# Changing a minibinder against 2-amino-4-hydroxy-6-hydroxymethyldihydropteridine pyrophosphokinase

A tyrosine on a β-strand, offering both an aromatic ring and hydrogen-bonding groups, is the landmark of this site. The target is 2-amino-4-hydroxy-6-hydroxymethyldihydropteridine pyrophosphokinase, a folate biosynthesis enzyme from Gammaproteobacteria, and the binder has 68 residues. Every structure and binding outcome here is computed, with nothing measured experimentally.

Target sequence: MPTLPTVIAYIGLGSNLGDPHTQLRTAFEELDALPQSGCLAYSSLYRSAPMGSVDQPDFINAVLALETTLTPEALLGACQRLEQAHQRVRGEHWGPRTLDLDVLMYGDLRINTINLTIPHPGLYERNFVLYPLAEVAASVSPDLQVPGAFSQEGSQEVSEKESQERPLTVALQDLLANCERGELEKLS

Starting binder: MSAYEELKDHPDPGAPIAARKLERAVEAAPPGERVRAVREVLRRGGFLRLLEDPRVQAIVERILREAQ

This is the structural model for those sequences.
């Protein structure tokens, strides 16, 4: 059986329907209980106003650092099963999703398949991702480097550098410094 | 109500995780190793922030006394 080394994956959590606080608390516990996995650190809950409309409920967001040997694909599948289970609370099979789980990072990997993009594209600019991620990273990986986004042509080090392409990285703290907190509210 | 149930009710989002891990650690450890097992769970990141709340400190102290 192939096994991957233990890595740290960062999972973004969000909910704006049902009882979002309870949805996220339950999801934290479920993520910790995944096979081959365990919670290493977690953020506070954050509240953000919905963009563009006052008629939508506030979002509650968080990030959890998960120590795991699951593959990126197995981890995605586990997150999707949890999302589906939360939709079926009280037998509502046609209702809106009450929990979003995103694999934000998986170690230092860059993955871009039809089903999975890592780092998650929302990581680079969204305050409700960056602020809780920075909170978790402060205790887990204070100098966290984020691999570059896929929409860029990667390295053009063709002139005098090594022929082997290196993905560019950006410090999480630099992403955070360029991201306005806005009305994002840190809760307990 | 057990100390573990009290901890699960704490509003911090990680409290249910901590409660389950502490309970499992006490249950799995031999009697002479239970305090060490509890301390190991608490040492992991994220759970130390729970201890900033004096109510949680009191709950954990009760767990430690009962684990001895």
């Amino acid at each position: 059986m192939p096994t991957l080394p233990t890595v740290i994956a960062y999972i973004g959590l969000g909910s704006n329907l049902g009882d979002p606080h309870t949805q996220l608390r339950t999801a934290f516990e479920e993520l910790d209980a995944l096979p081959q996995s365990g919670c290493l650190a977690y953020s506070s809950l954050y509240r953000s106003a919905p963009m563009g409309s006052v008629d939508q409920p506030d979002f509650i967001n968080a990030v959890l650092a998960l120590e795991t040997t699951l593959t990126p694909e197995a981890l995605l599948g586990a997150c999707q099963r949890l999302e589906q289970a939360h939709q079926r609370v009280r037998g509502e099979h046609w209702g809106p999703r009450t929990l979003d789980l995103d694999v934000l990072m998986y170690g230092d990997l860059r993955i871009n398949t039809i089903n999975l993009t890592i780092p998650h594209p929302g990581l680079y600019e969204r305050n409700f991702v960056l602020y809780p991620l920075a909170e978790v990273a402060a205790s887990v990986s204070p100098d966290l480097q984020v691999p570059g986004a896929f929409s860029q042509e990667g390295s053009q080090e063709v002139s005098e550098k090594e022929s082997q392409e290196r993905p560019l990285t950006v410090a999480l703290q630099d992403l955070l410094a360029n991201c306005e907190r806005g009305e994002l509210e840190k809760l307990s | 109500m057990s100390a573990y149930e009290e901890l699960k009710d704490h509003p911090d989002p990680g409290a249910p995780i901590a409660a389950r891990k502490l309970e499992r650690a006490v249950e799995a450890a031999p009697p002479g190793e239970r305090v060490r097992a509890v301390r190991e769970v608490l040492r992991r990141g994220g759970f130390l922030r729970l201890l900033e709340d004096p109510r949680v400190q009191a709950i954990v102290e009760r767990i430690l006394r009962e684990a001895q």

Initially, binder Asp12, Pro13 and Phe47 gather around that tyrosine, Tyr42, while the backbone of binder residues 8 and 10–12 hydrogen-bonds to target Arg25. The binder's second helix sets Ile17 against target Phe28, with binder Arg20 and Lys21 facing the acidic patch of target Glu29 and Asp32. Each trial modifies the working design, meaning the best one so far, and is compared with it.

## Trial 1: P11F and F47Y

Together, P11F and F47Y are predicted to weaken binding greatly. In the binder's loops, the Pro11 backbone bonds to target Arg25 and Phe47 rests against target Tyr42. The variant cannot be placed reliably. Losing proline's rigidity or adding a hydroxyl could be responsible, but the effects are not separated.

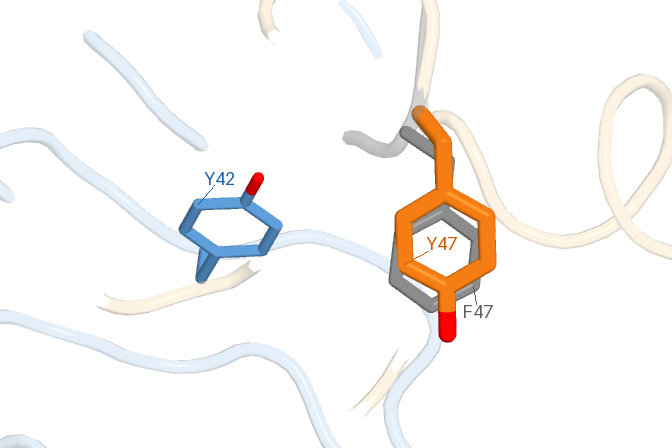
F47Y overlaid on the earlier pose, with the old side chain gray, the new one orange and target Tyr42 blue. These views use one predicted model apiece and draw its polar contacts as dashes; the description keeps to bonds found in a majority of the models.

## Trial 2: G46K

G46K sharply weakens predicted binding. The backbone of binder Gly46 hydrogen-bonds to target Tyr42, whereas the lysine variant has no dependable docking geometry. Glycine permits unusual backbone angles and takes little room, so the loop as it stands may struggle to accommodate a side chain.

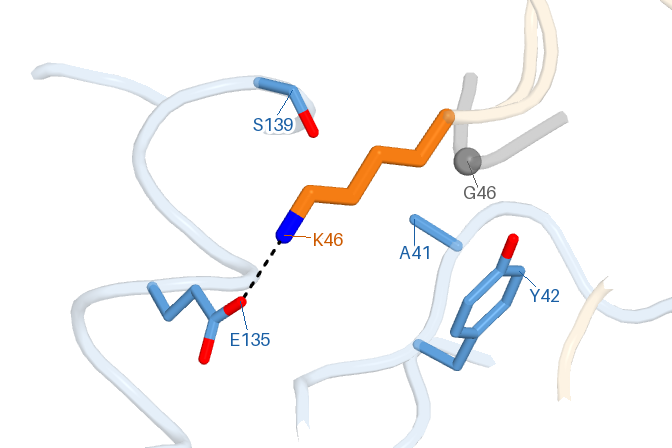
G46K with target Ala41, Tyr42, Glu135 and Ser139.

## Trial 3: K8R and G45F

The pair K8R and G45F is predicted to strengthen binding, and both changes are kept. In the binder's first helix, Arg8 retains the backbone bond to target Arg25 and adds a salt bridge to target Glu29. Loop residue Gly45 only grazes target Leu40 and Ala41, but its replacement lies against target Cys39 and Leu40.

Charge pairing, nonpolar burial or both apparently outweigh losing the bond from binder Gly46 to target Tyr42.

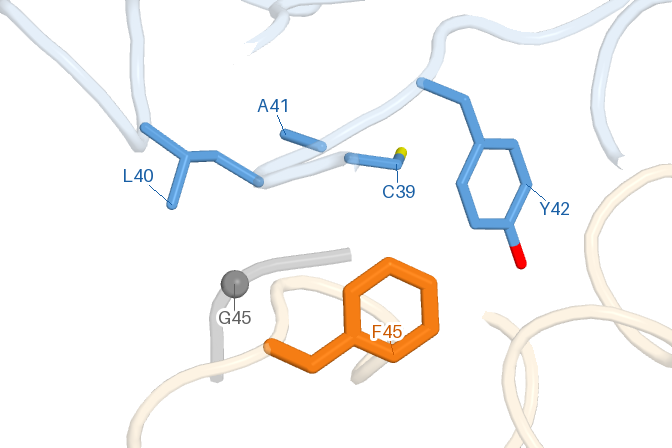
G45F beside target Cys39, Leu40, Ala41 and Tyr42.

## Trial 4: R44Y and L50I

Predicted binding is much weaker with R44Y and L50I. Arg44, in the binder's third helix, forms a salt bridge with target Glu67, while binder Leu50 only brushes target Tyr42. Neutral tyrosine cannot replace that ion pair, although without a trustworthy model of the complex the blame cannot be assigned.

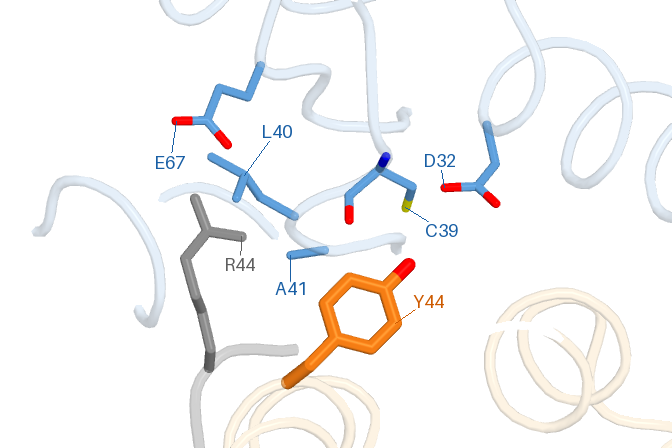
R44Y superimposed on the earlier pose near target Leu40, Ala41 and Glu67.

## Trial 5: I17V and L48G

I17V with L48G strengthens predicted binding, so both enter the working design. Binder Val17 keeps isoleucine's contacts with target Phe28, Asp32 and Cys39 and also meets target Glu29. Binder position 48 makes no lasting target contact before or after. A smaller side chain might seat the helix better, or glycine might relax the loop.

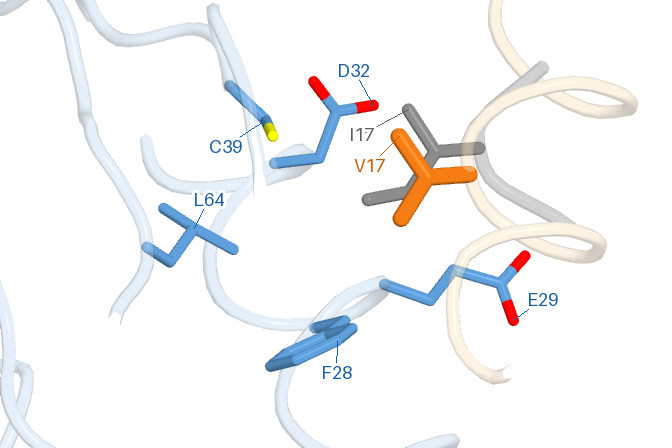
I17V among target Phe28, Glu29, Asp32 and Cys39.

## Trial 6: R8K and F45G

The reversions R8K and F45G are predicted to weaken binding. The binder loses its position 8 salt bridge to target Glu29 and its ring against target Cys39, Leu40 and Tyr42. Also gone are binder Arg20's contact with target Ala33 and a backbone-to-backbone hydrogen bond that now joins binder Gly46 to target Leu40.

Binder Arg49 gains contacts with target Ser44 and Glu135, seemingly too little to compensate.

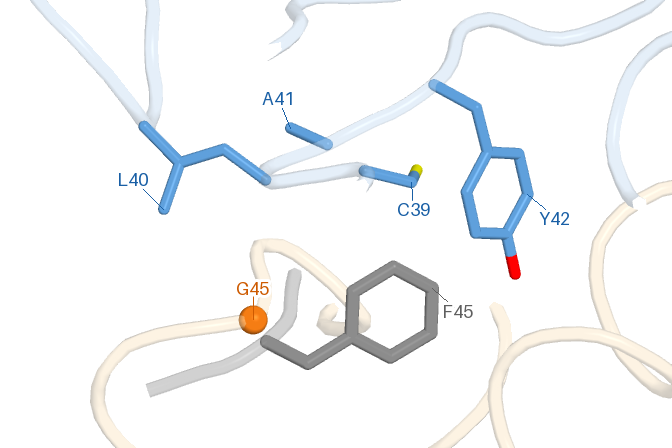
F45G alongside target Cys39, Leu40, Ala41 and Tyr42.

## Trial 7: R8K and V17I

R8K and V17I leave predicted binding essentially unchanged, and neither is adopted. Both binder positions lose contact with target Glu29 while keeping their other partners. Unless the changes offset each other, the Arg8 salt bridge matters little, which points toward binder Phe45 as the more useful change in trial 3.

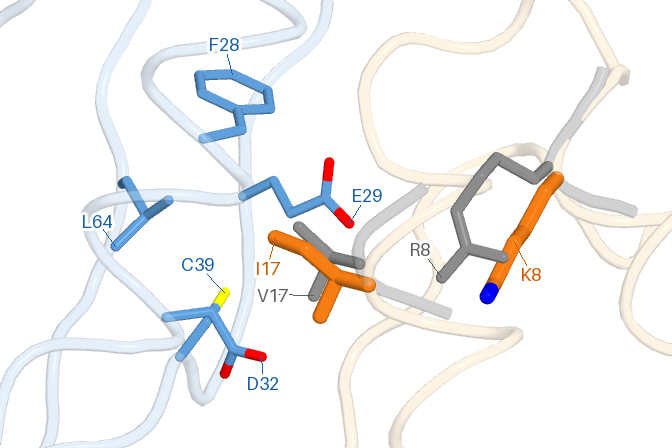
V17I and R8K with target Phe28, Glu29, Asp32 and Cys39.

## Trial 8: L50I

On its own, L50I is predicted to weaken binding severely. Binder Leu50 has only a glancing contact with target Tyr42, yet the variant finds no convincing placement. The contacts do not explain this, though isoleucine's branching near the backbone may disturb the loop. This change could account for trial 4 without R44Y.

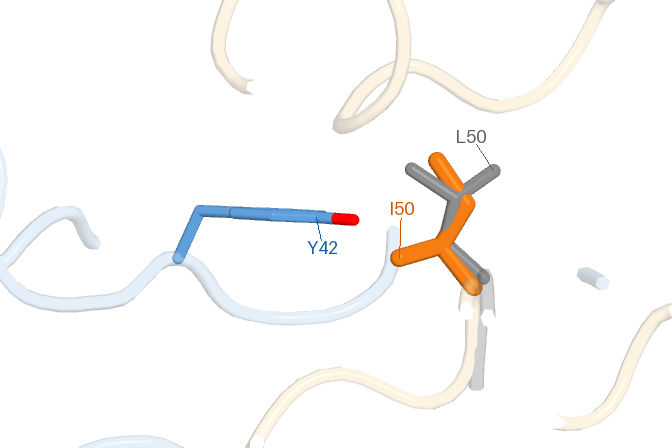
L50I laid over the earlier pose beside target Tyr42.

## Trial 9: P16M

Predicted binding holds about level with P16M, and the working design keeps proline. In the binder's second helix, Pro16 touches target Arg25 and Glu29, while methionine touches only the latter. Binder Arg20 leaves target Asp32 and Ala33 to pair with Glu29, which loses its bridge to binder Arg8. The acidic patch seems to allow alternative pairings.

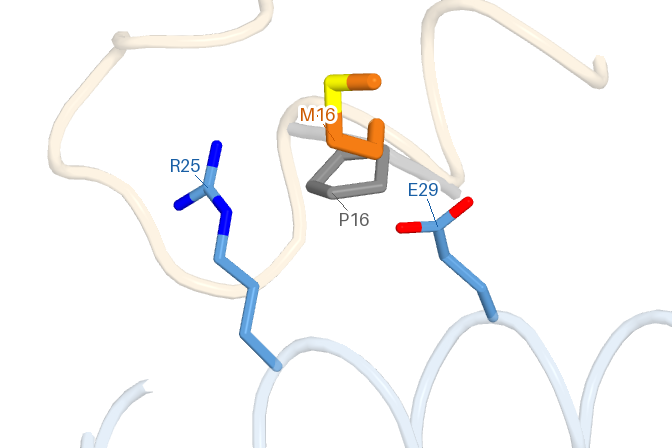
P16M next to target Arg25 and Glu29.

## Trial 10: K21R

K21R greatly weakens predicted binding despite preserving charge. From the second helix, binder Lys21 lies against target Asp32 and Cys39, forming a salt bridge with the former and a hydrogen bond to the latter's backbone. Arginine retains only the salt bridge, and binder Val17 also loses target Cys39. The broad guanidinium group probably fits poorly where lysine's compact amine sits.

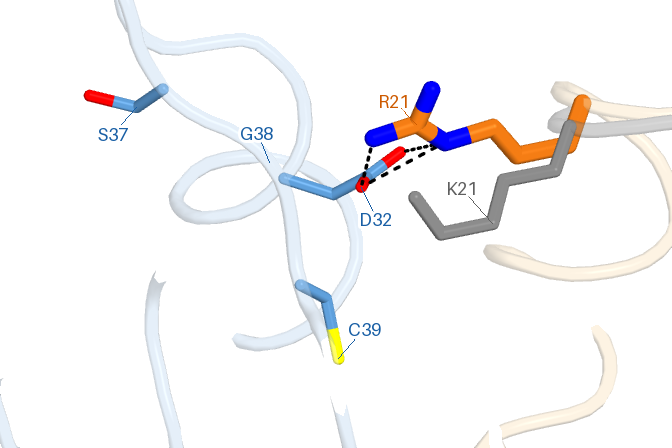
K21R with target Asp32, Ser37, Gly38 and Cys39.

## Trial 11: P13Y and R20Y

Combining P13Y and R20Y is predicted to weaken binding drastically. Binder Pro13 nestles against target Phe28 and Leu45, and binder Arg20 pairs with target Asp32 while touching Ala33. The variant's position is uncertain. Crowding at the proline site and loss of a positive charge are both plausible causes.

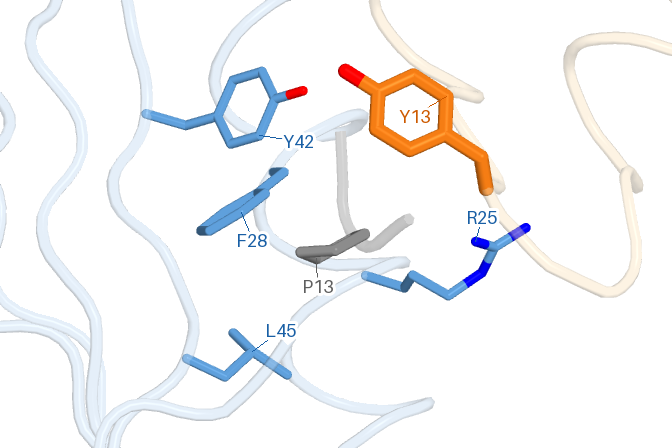
P13Y on the earlier pose among target Arg25, Phe28, Tyr42 and Leu45.

## Trial 12: D12M and R20Q

With D12M and R20Q, predicted binding becomes far weaker, and no reliable complex emerges. Binder Asp12 touches and hydrogen-bonds to target Tyr42, while its backbone engages target Arg25. Methionine lacks aspartate's carboxylate, and glutamine cannot reproduce binder Arg20's salt bridge to target Asp32. Either loss could matter.

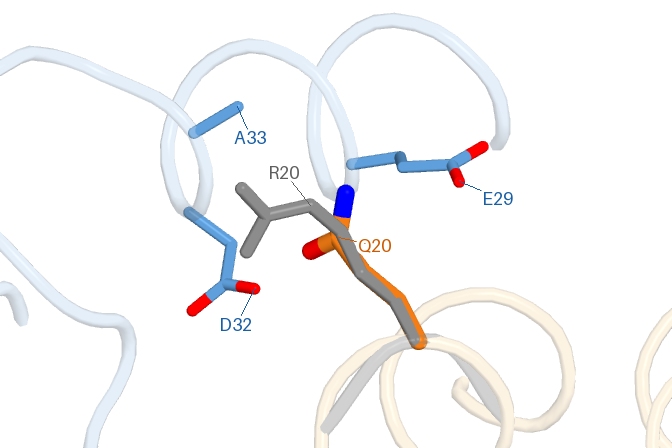
R20Q overlaid on the earlier pose near target Glu29, Asp32 and Ala33.

## Trial 13: R8K and F45L

R8K plus F45L is predicted to weaken binding. Binder Lys8 again lacks the bridge to target Glu29, and the new leucine merely skims target Leu40, where phenylalanine covers Cys39, Leu40 and Tyr42. Binder Arg49 picks up target Ser44. Given trial 7, the likelier cost is losing a broad, flat ring against the strand.

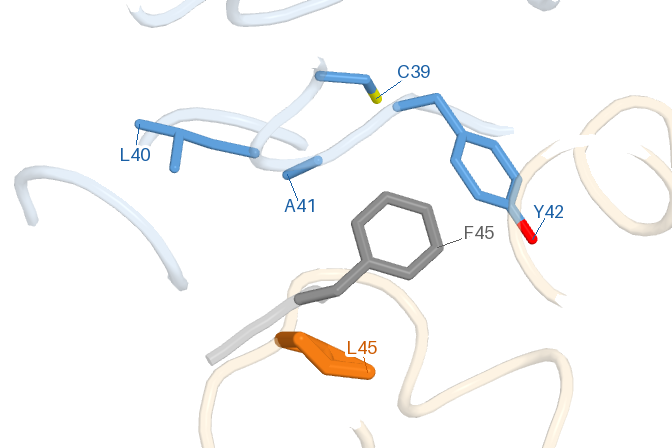
F45L beside target Cys39, Leu40, Ala41 and Tyr42.

## Trial 14: K21E and F45Y

K21E and F45Y weaken predicted binding by a wide margin, leaving the binding mode unresolved. Replacing binder Lys21 with glutamate would put a negative charge beside target Asp32, making repulsion a reasonable suspect. The hydroxyl added to binder Phe45 might also upset packing at target Cys39, Leu40 and Tyr42, but it is not tested alone.

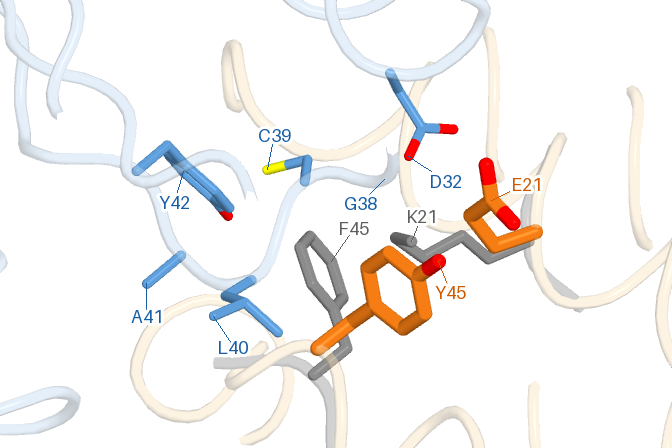
F45Y and K21E on the earlier pose with target Asp32, Cys39, Leu40 and Tyr42.

## Trial 15: P11T and G14R

P11T with G14R is predicted to weaken binding considerably, and gives no credible docked structure. Binder Pro11 presents its backbone to target Arg25, while Gly14, in the binder's second helix, lightly touches target Phe28 and Tyr42. Threonine may loosen the loop, or arginine may not fit glycine's space.

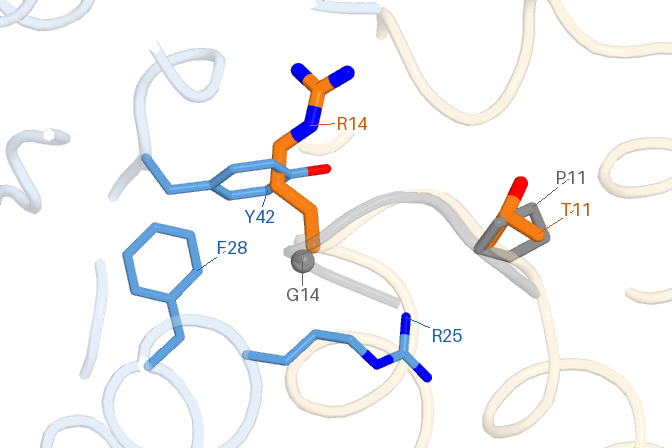
G14R and P11T superimposed on the earlier pose near target Arg25, Phe28 and Tyr42.

## Trial 16: D12G and P13I

After D12G and P13I, predicted binding is much weaker. The original binder residues together engage target Arg25, Phe28, Tyr42 and Leu45, and the variant is too uncertain for new contacts to be assigned. Both replacements free the backbone and glycine removes a polar side chain, so the loop may lose its shape.

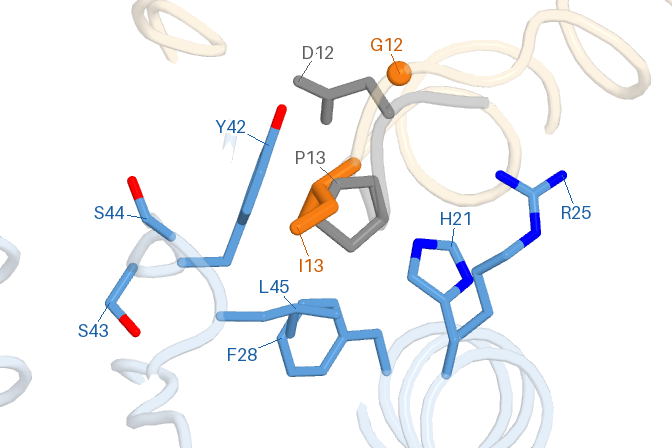
P13I and D12G over the earlier pose with target Arg25, Phe28, Tyr42 and Leu45.

## Trial 17: G46K

In the current working design, G46K is predicted to strengthen binding and is kept. Binder Lys46 preserves glycine's backbone bond to target Leu40 and adds packing against target Leu40, Ala41 and Ser139, probably through its long hydrocarbon stem.

In trial 2, the glycine being replaced bonds to target Tyr42 instead. The intervening changes, K8R, G45F, I17V and L48G, may have repositioned the loop so that a side chain now fits.

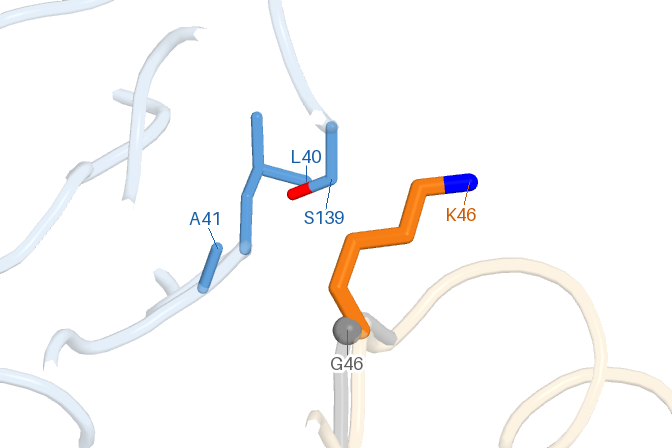
G46K with target Leu40, Ala41 and Ser139.

## Trial 18: D12E

D12E is predicted to weaken binding steeply, with no well-defined complex. Glutamate keeps the charge but adds a methylene. Binder Asp12 bonds to target Tyr42 and, through its backbone, to target Arg25, so its exact reach probably matters. That also fits the paired trials containing methionine or glycine here.

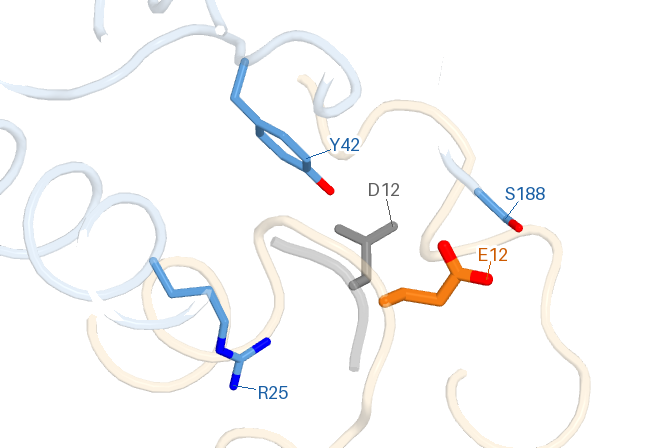
D12E overlaid on the earlier pose near target Arg25, Tyr42 and Ser188.

## The resulting design: K8R, I17V, G45F, G46K and L48G

The best design comes from trial 17. It has a confidently modelled interface and is predicted to bind far more strongly than the starting binder.

Final sequence: MSAYEELRDHPDPGAPVAARKLERAVEAAPPGERVRAVREVLRRFKFGRLLEDPRVQAIVERILREAQ

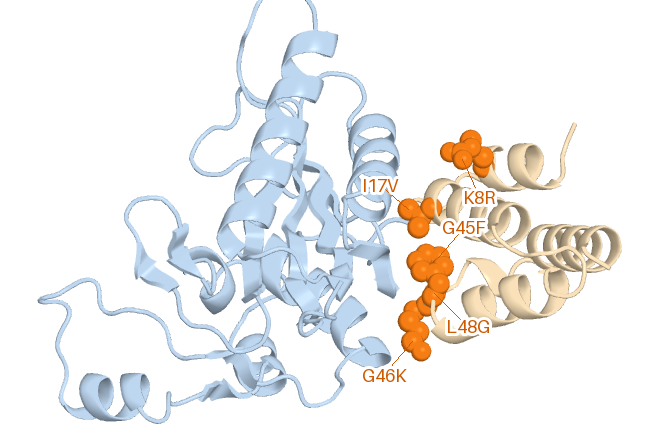
The whole final complex, with the target pale blue, the binder pale orange and side chains that differ from the start as orange spheres.

## What this target wants from a binder

The predictions favor a binder loop that offers its backbone to target Arg25, with Asp12 reaching target Tyr42 and a compact Pro13 against target Phe28 and Leu45. On the binder's second helix, they favor valine or isoleucine at 17 and specifically lysine at 21, which engages both target Asp32 and the Cys39 backbone. Binder Arg8, Arg20 and Arg44 complement target Glu29, Asp32 and Glu67, although none is tested alone and Arg8 appears replaceable by lysine. Position 16 tolerates methionine.

Along the target strand, the models prefer phenylalanine at binder position 45 over glycine or leucine. Lysine at 46 is favored in the later design, where the backbone already pairs with target Leu40, so a rejected change can deserve another try once its neighbours differ.

The predictions argue against bulky or loosening replacements across binder positions 11–14, though that evidence comes mostly from paired changes. They also warn against assuming that similar side chains are interchangeable: D12E, K21R and L50I each greatly weaken predicted binding on their own.